# A minibinder on the loops and helices of an ArsR regulator

The surface covered by this 68-residue minibinder belonged to a bacterial ArsR family transcriptional regulator. Formed mostly by loops and helices, it offered exposed phenylalanines, a glycine-bearing helix, a cluster of charged side chains and a largely nonpolar C-terminal tail.

Target sequence: MNNPAMVHVTYIETTPEKLWAALTSGAFTKLYWFGRRIESDWTVGAPVRFYDSADDSLTDSGEVLVYDEPKTLAYTFKNEFLEERRDDEPGRVTFTIEPAGPKVVKLQVVHDRIPADQVEGWRNGWGPILANLKTYLETGHTLEIAL

Starting binder sequence: MEEEKKEVIRLIKKNGLTNQQAMFLNFVAYSFKDAAQRSERLRGQFPNVDADDFLRILELFYRISAAR

Predicted complex (target, then binder):
Amino acid sequence: MNNPAMVHVTYIETTPEKLWAALTSGAFTKLYWFGRRIESDWTVGAPVRFYDSADDSLTDSGEVLVYDEPKTLAYTFKNEFLEERRDDEPGRVTFTIEPAGPKVVKLQVVHDRIPADQVEGWRNGWGPILANLKTYLETGHTLEIAL
Amino acid sequence: MEEEKKEVIRLIKKNGLTNQQAMFLNFVAYSFKDAAQRSERLRGQFPNVDADDFLRILELFYRISAAR
């Protein structure tokens, strides 16, 4: 049984098109998403894969559910680096982008279907990911977060 | 706790881990606990990290996160 959805909302000084590129291009995701480079053909049903940018190993995989550029992106998502969890059901992540001013977008991230024992981890993991996404789009560099 | 934070920072620097790599290891140590420590696949993503240091980093991150 999965827990309720996690919802994160942030406002970013950027355009919908720039945010869309940051979410869908591995050249950008590797900067803010734990060094992970996203790849997909970006059609509904196509595979979504994350690769470690250092050694190109597959770290996470899923399938495109929605590709409504530059408004809504959704895909399934599960880790591929834990042998003991290879049979887990995939989670789902949904990004919604909405203009919120002349230079501002609202980003909503909904992450659901999360295995119960991963909920606290993902609650803690989304913070740095989204903070780095926002900082990168606004300044051109990422944070050095204290651990 | 402060000793454990200093030690994990020392091991991160010793092994040349970037901030993104350290944040990733912190996330998986807390999220997956013993499964992360047992994973050969995860270990294989860090071939230039000393094997004992790798396990110690995961252990320290878990303990630091669990204490919060």

However plausible, the structures and binding effects described here were computed, never measured. Each variant was made from and compared with the reference, the best design up to that point.

At the start, the binder's second helix lay across Phe34, Phe81 and the Gly121–Gly125 stretch of the target. Binder residues 38–42 followed the target's Glu80–Glu84 segment, while the fifth helix reached its terminal Leu147.

## The surface around target Phe34 and Phe81

The variant p.Gln20Leu/p.Arg41Tyr was predicted to impair binding severely. Binder Gln20 had hydrogen-bonded to the target backbone at Phe34 and Gly35, while Arg41 had bonded to the backbone of Glu80 and rested against Phe81 and Glu83. The variant could not be placed reliably. Leucine has no polar side-chain group and tyrosine lacks arginine's flexibility, so either change could have been responsible.

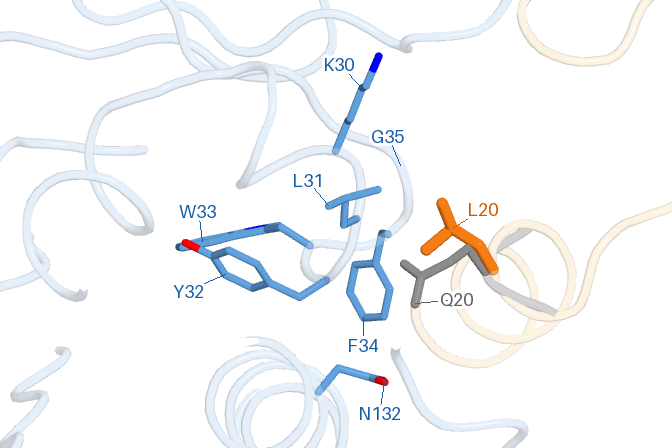
The p.Gln20Leu change overlaid on the reference pose, with the old side chain gray, the new one orange and target residues, including Tyr32, Phe34 and Gly35, blue. The close-ups each come from a single predicted structure, whose polar contacts are dashed; the description keeps to bonds found in a majority of the models.

For p.Met23Leu/p.Leu42Val, the prediction was greatly impaired binding. Binder Met23 had fitted among target Phe34, Pro128 and Ile145, and binder Leu42 had touched Phe81. No dependable pose emerged. Both replacements stayed hydrophobic, which suggested that shape or reach mattered at one or both sites.

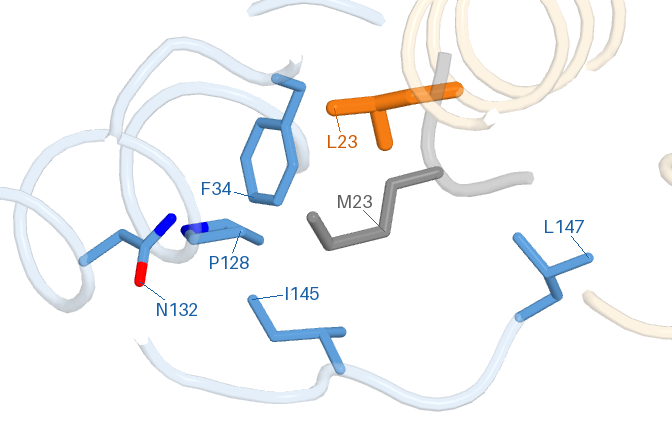
The p.Met23Leu change beside target Phe34, Pro128 and Ile145.

On its own, p.Leu42Phe was predicted to impair binding sharply. The resulting model was too uncertain to show new contacts, but a rigid ring may have fitted poorly where leucine had met target Phe81.

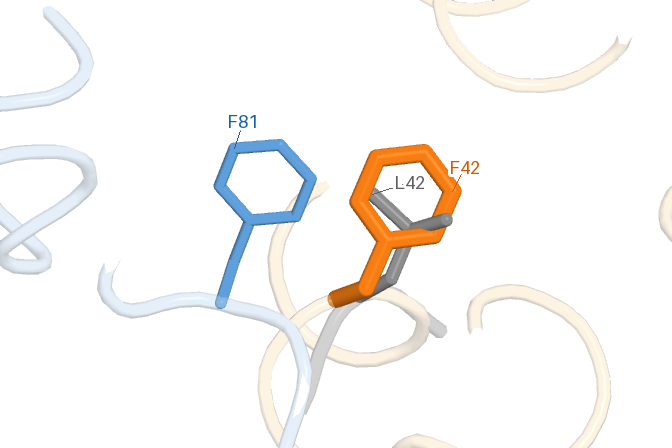
The p.Leu42Phe change near target Phe81, superimposed on the reference pose.

With p.Phe27Leu, predicted binding was heavily impaired. The binder's ring had lain against target Phe34, Gly121, Trp122 and Gly125, and no convincing arrangement was found without it. Glycines leave a shallow patch on a helix, which a flat ring probably covered better than a smaller, branched side chain.

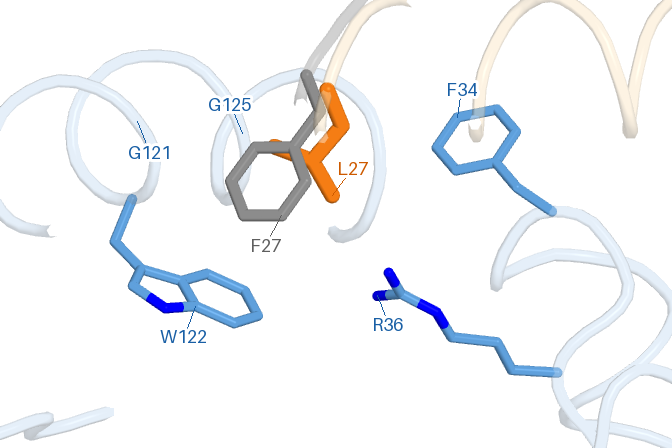
The p.Phe27Leu change among target Phe34, Gly121, Trp122 and Gly125.

## The polar rim and the target's tail

The pair p.Tyr30Ser/p.Phe32Tyr left predicted binding essentially unchanged and was not kept. Binder Ser30 gave up tyrosine's contact with target Glu120. At binder position 32, tyrosine still met target Leu82 and Gln118 and added a hydrogen bond to the latter, but lost Phe81 and Arg85. Both changes may have been mild, or their effects may have cancelled.

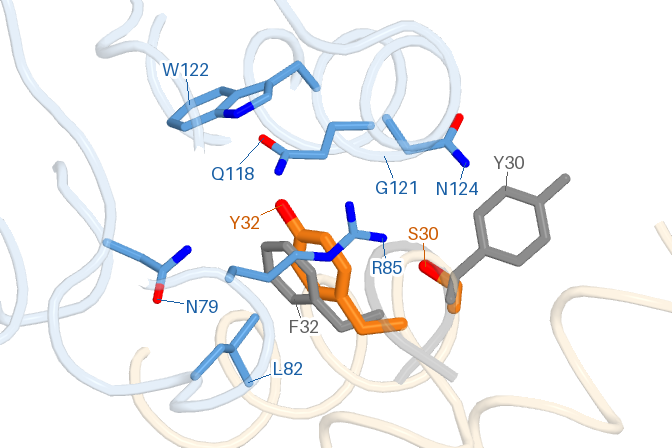
The p.Tyr30Ser/p.Phe32Tyr changes with target Leu82, Arg85, Gln118 and Asn124.

Combining p.Ala35Met/p.Gln45His was predicted to impair binding. Binder Ala35 had only grazed target Leu82 and Glu84, and binder Gln45 had sat at the edge of a patch including Arg36, Asp55 and Ser57. Added bulk was a possible cause, but these faint contacts and an unreliable new pose left the result unexplained.

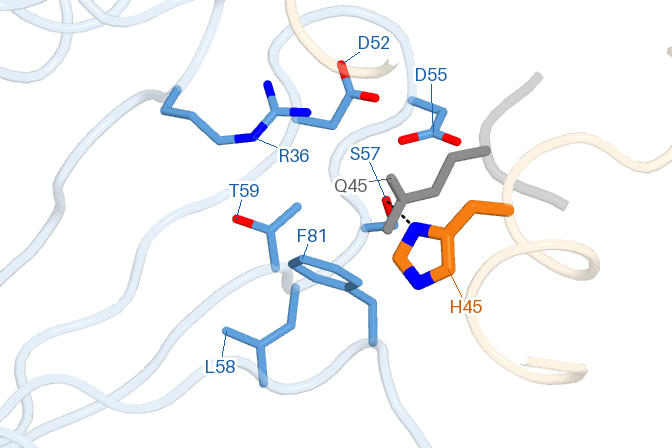
The p.Gln45His change near target Arg36, Asp55, Ser57 and Phe81.

The variant p.Ile9Leu/p.Arg68Gln was predicted to improve binding and became the reference. In the binder's first helix, Leu9 reached target Leu147, whereas isoleucine had made no lasting contact. The binder's terminal residue 68 lost its marginal touch on that same leucine. Elsewhere, binder Ser31 gained packing and a hydrogen bond at the backbone of target Gly121, and binder Ala35 met Glu84. Better nonpolar cover of the tail was a reasonable explanation, although neither change was tested alone.

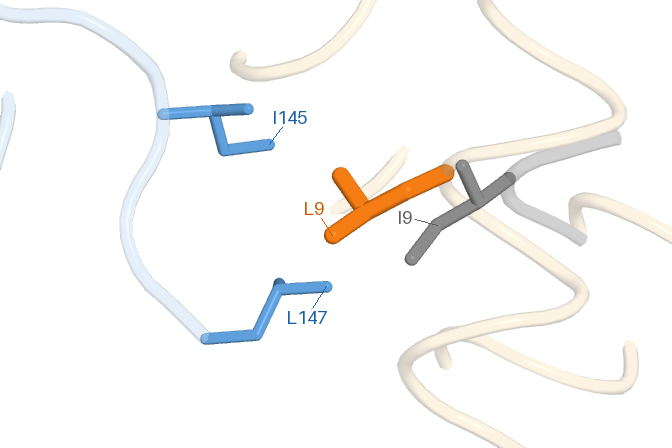
The p.Ile9Leu change beside target Ile145 and Leu147.

With p.Lys6Arg/p.Phe32Asp, predicted binding improved, and both changes were carried forward. Binder position 6 had no persistent target contact before or after. In the loop following the second helix, Asp32 lost phenylalanine's contact with target Phe81 and kept Leu82, while forming a salt bridge with Arg85 and a hydrogen bond to Gln118. Binder Met23 exchanged target Ile145 for Ile129, and binder Ser31 lost its hydrogen bond. A carboxylate appeared well suited to this polar rim, though its contribution was not separated from that of Arg6.

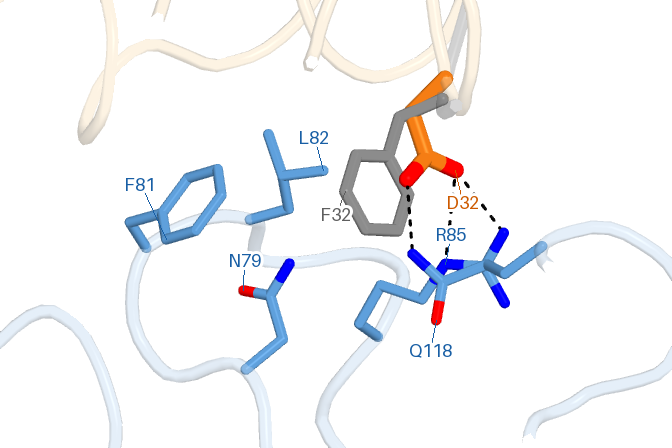
The p.Phe32Asp change facing target Leu82, Arg85 and Gln118.

The pair p.Met23Ser/p.Asp32Asn was predicted to impair binding greatly, and no trustworthy complex was obtained. Serine was probably too small and polar to replace methionine against target Phe34, Pro128 and Ile129. Neutral asparagine could not retain the salt bridge to target Arg85, although uncharged residues had been tolerated there earlier. Suspicion thus leaned toward binder position 23, without proof.

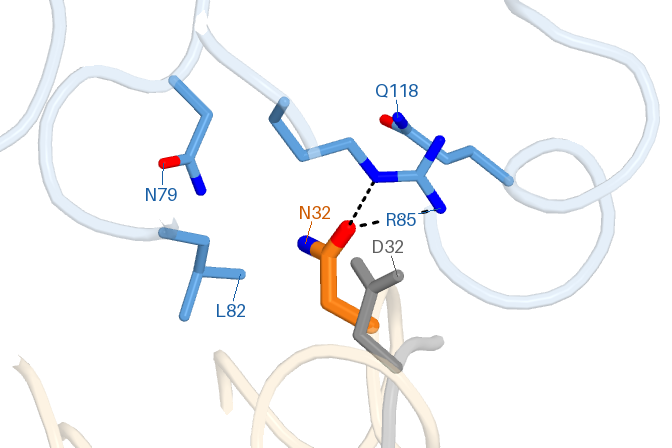
The p.Asp32Asn change near target Leu82, Arg85 and Gln118.

For p.Asn19Asp/p.Asp32Phe, binding was predicted to be severely impaired. Binder Asn19 had rested against target Glu144, where aspartate might have been repelled, and restoring Phe32 removed the charge that paired with target Arg85. Earlier references had accommodated that phenylalanine, making repulsion an attractive explanation, but there was no reliable pose in which to check it.

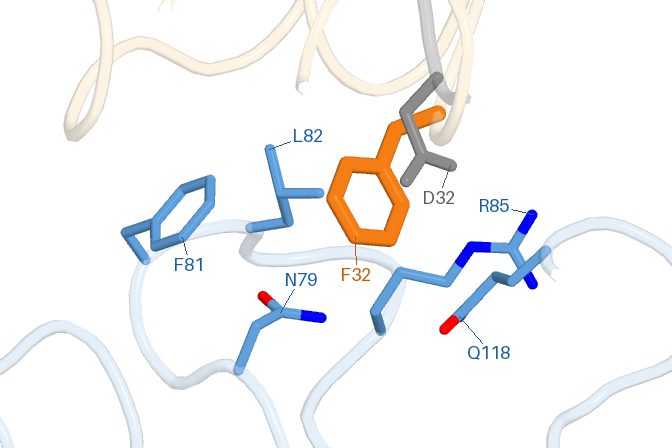
The p.Asp32Phe change with target Phe81, Leu82, Arg85 and Gln118.

Together, p.Lys5Ala/p.Ala36Leu were predicted to impair binding by a wide margin. Binder Ala5 still touched target Leu147 but lacked lysine's hydrogen bond to its backbone. In the third helix, Leu36 pressed against target Leu82, which alanine had only brushed, while binder Asp32 lost its interactions with Leu82, Arg85 and Gln118. New contacts from binder Ser39 to Leu82 and binder Gln45 to Arg36 did not compensate. The leucine may have displaced the neighbouring loop, and the lost bond at the tail may also have mattered.

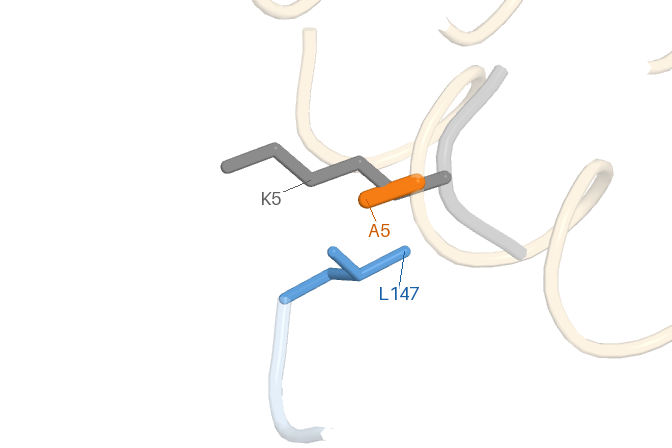
The p.Lys5Ala change beside target Leu147.

## The binder's first and second helices

The single change p.Val28Ala was predicted to impair binding strongly. Alanine still met target Phe81, but the binder shifted. Its Gln20, Met23 and Phe27 gained contacts with target Asp52, Leu147 and Phe81, respectively, while Gln20 let go of target Leu31 and Lys5 no longer lay against Leu147. Valine seemed to have served as a spacer that set the seating of the helix.

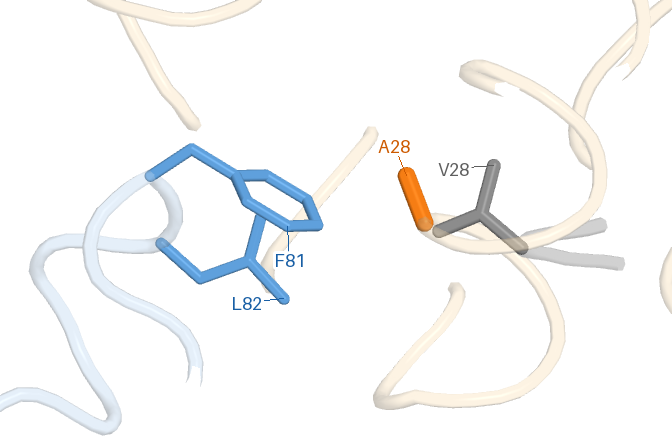
The p.Val28Ala change next to target Phe81 and Leu82.

Under p.Gln20Ser/p.Asn26Ser, predicted binding was markedly impaired, and the binder's placement became uncertain. In the reference, Gln20 had hydrogen-bonded to the target backbone at Leu31, Phe34 and Gly35, whereas Asn26 had only skimmed the tail at Ile145 and Leu147. Serine was probably too short to reproduce the glutamine's network, although an effect at position 26 could not be excluded.

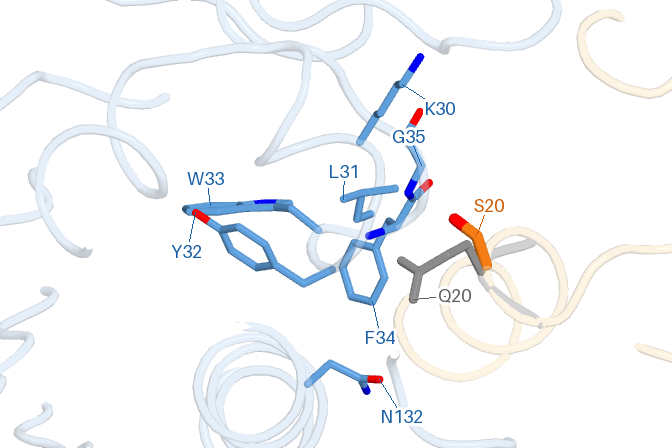
The p.Gln20Ser change overlaid on the reference pose, near target Leu31, Phe34 and Gly35.

For p.Val28Met, the prediction was a large impairment of binding. Methionine kept the contact with target Phe81 and extended to Leu82. Binder Leu42 moved from Leu82 to Phe81, binder Met23 lost Ile129, and binder Arg41 gained a hydrogen bond to the target backbone at Leu58. Taken with the alanine variant, this suggested a site closely matched to valine's size.

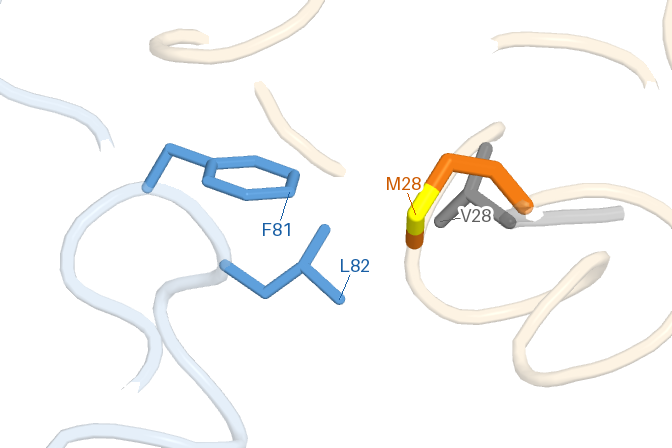
The p.Val28Met change next to target Phe81 and Leu82.

The single change p.Arg10Glu was predicted to improve binding, giving a new reference. Neither side chain at this first-helix position engaged the target consistently, so contacts did not explain the gain. One possibility was a better charge balance on a binder helix rich in lysine and arginine.

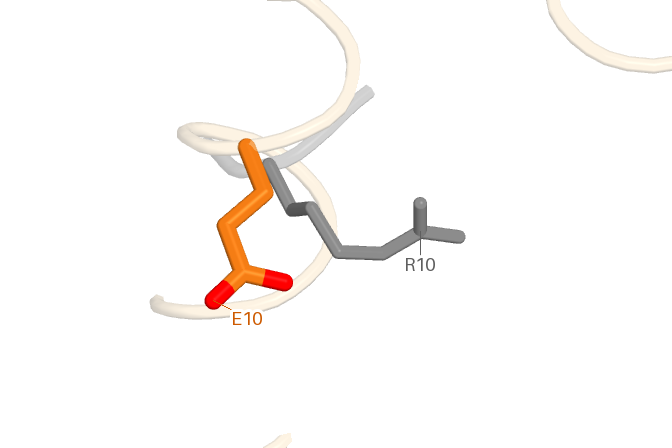
The p.Arg10Glu change, with no target residue near enough to be drawn.

The pair p.Gln20Leu/p.Ser39Leu was predicted to impair binding severely. Binder Gln20 had bonded to the target backbone at Leu31, Trp33, Phe34 and Gly35, and binder Ser39, in a loop, had bonded to Glu83. No credible pose remained. Leucine side chains cannot form such hydrogen bonds, so a loss at either site could have contributed.

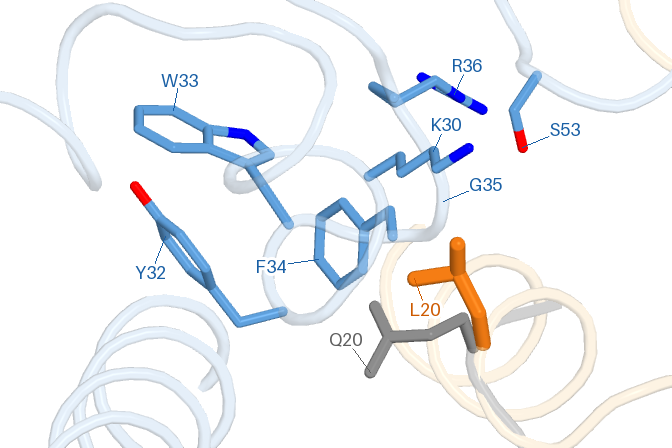
The p.Gln20Leu change superimposed on the reference pose, beside target Tyr32, Trp33, Phe34 and Gly35.

## The interface as a whole

The best design carried p.Lys6Arg/p.Ile9Leu/p.Arg10Glu/p.Phe32Asp/p.Arg68Gln. It was predicted to bind far better than the start, and its interface was modelled with confidence.

Final binder sequence: MEEEKREVLELIKKNGLTNQQAMFLNFVAYSDKDAAQRSERLRGQFPNVDADDFLRILELFYRISAAQ

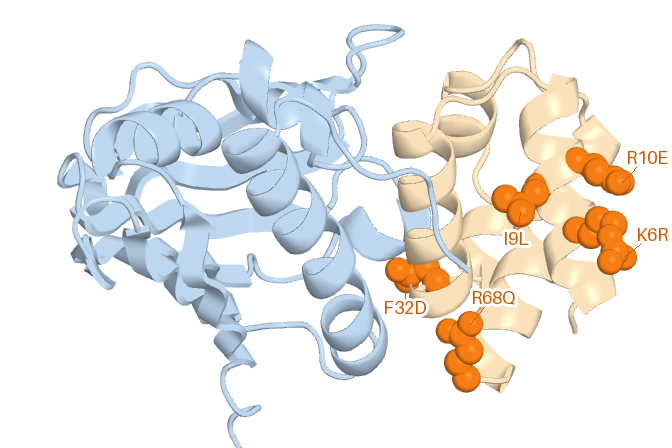
The whole final complex, with the target pale blue, the binder pale orange and the side chains that differ from the start as orange spheres.

The predictions favored a closely fitted hydrophobic centre. Single changes gave the clearest evidence, supporting an aromatic ring at binder position 27 over the target's glycines, valine at 28 against Phe81, and leucine at 42 beside Phe81 and Leu82. Paired changes were consistent with a need for long, flexible Met23. Binder Phe24 also lay in this centre but was never varied.

Around the centre, the favored designs offered Gln20 to the backbone of the target's Leu31–Gly35 stretch, Ser39 and Arg41 to its Glu80–Glu83 segment, and Asp32 to Arg85 and Gln118. They met target Leu147 with nonpolar Leu9 and hydrogen-bonding Lys5. All these preferences rested on paired changes, whereas the advantage of Glu10, away from the interface, was seen in isolation.

The predictions disfavored shrinking or enlarging the central side chains. Less certainly, they argued against replacing hydrogen-bonding residues with nonpolar ones, adding bulk at binder positions 35 and 36, and placing an acid beside target Glu144.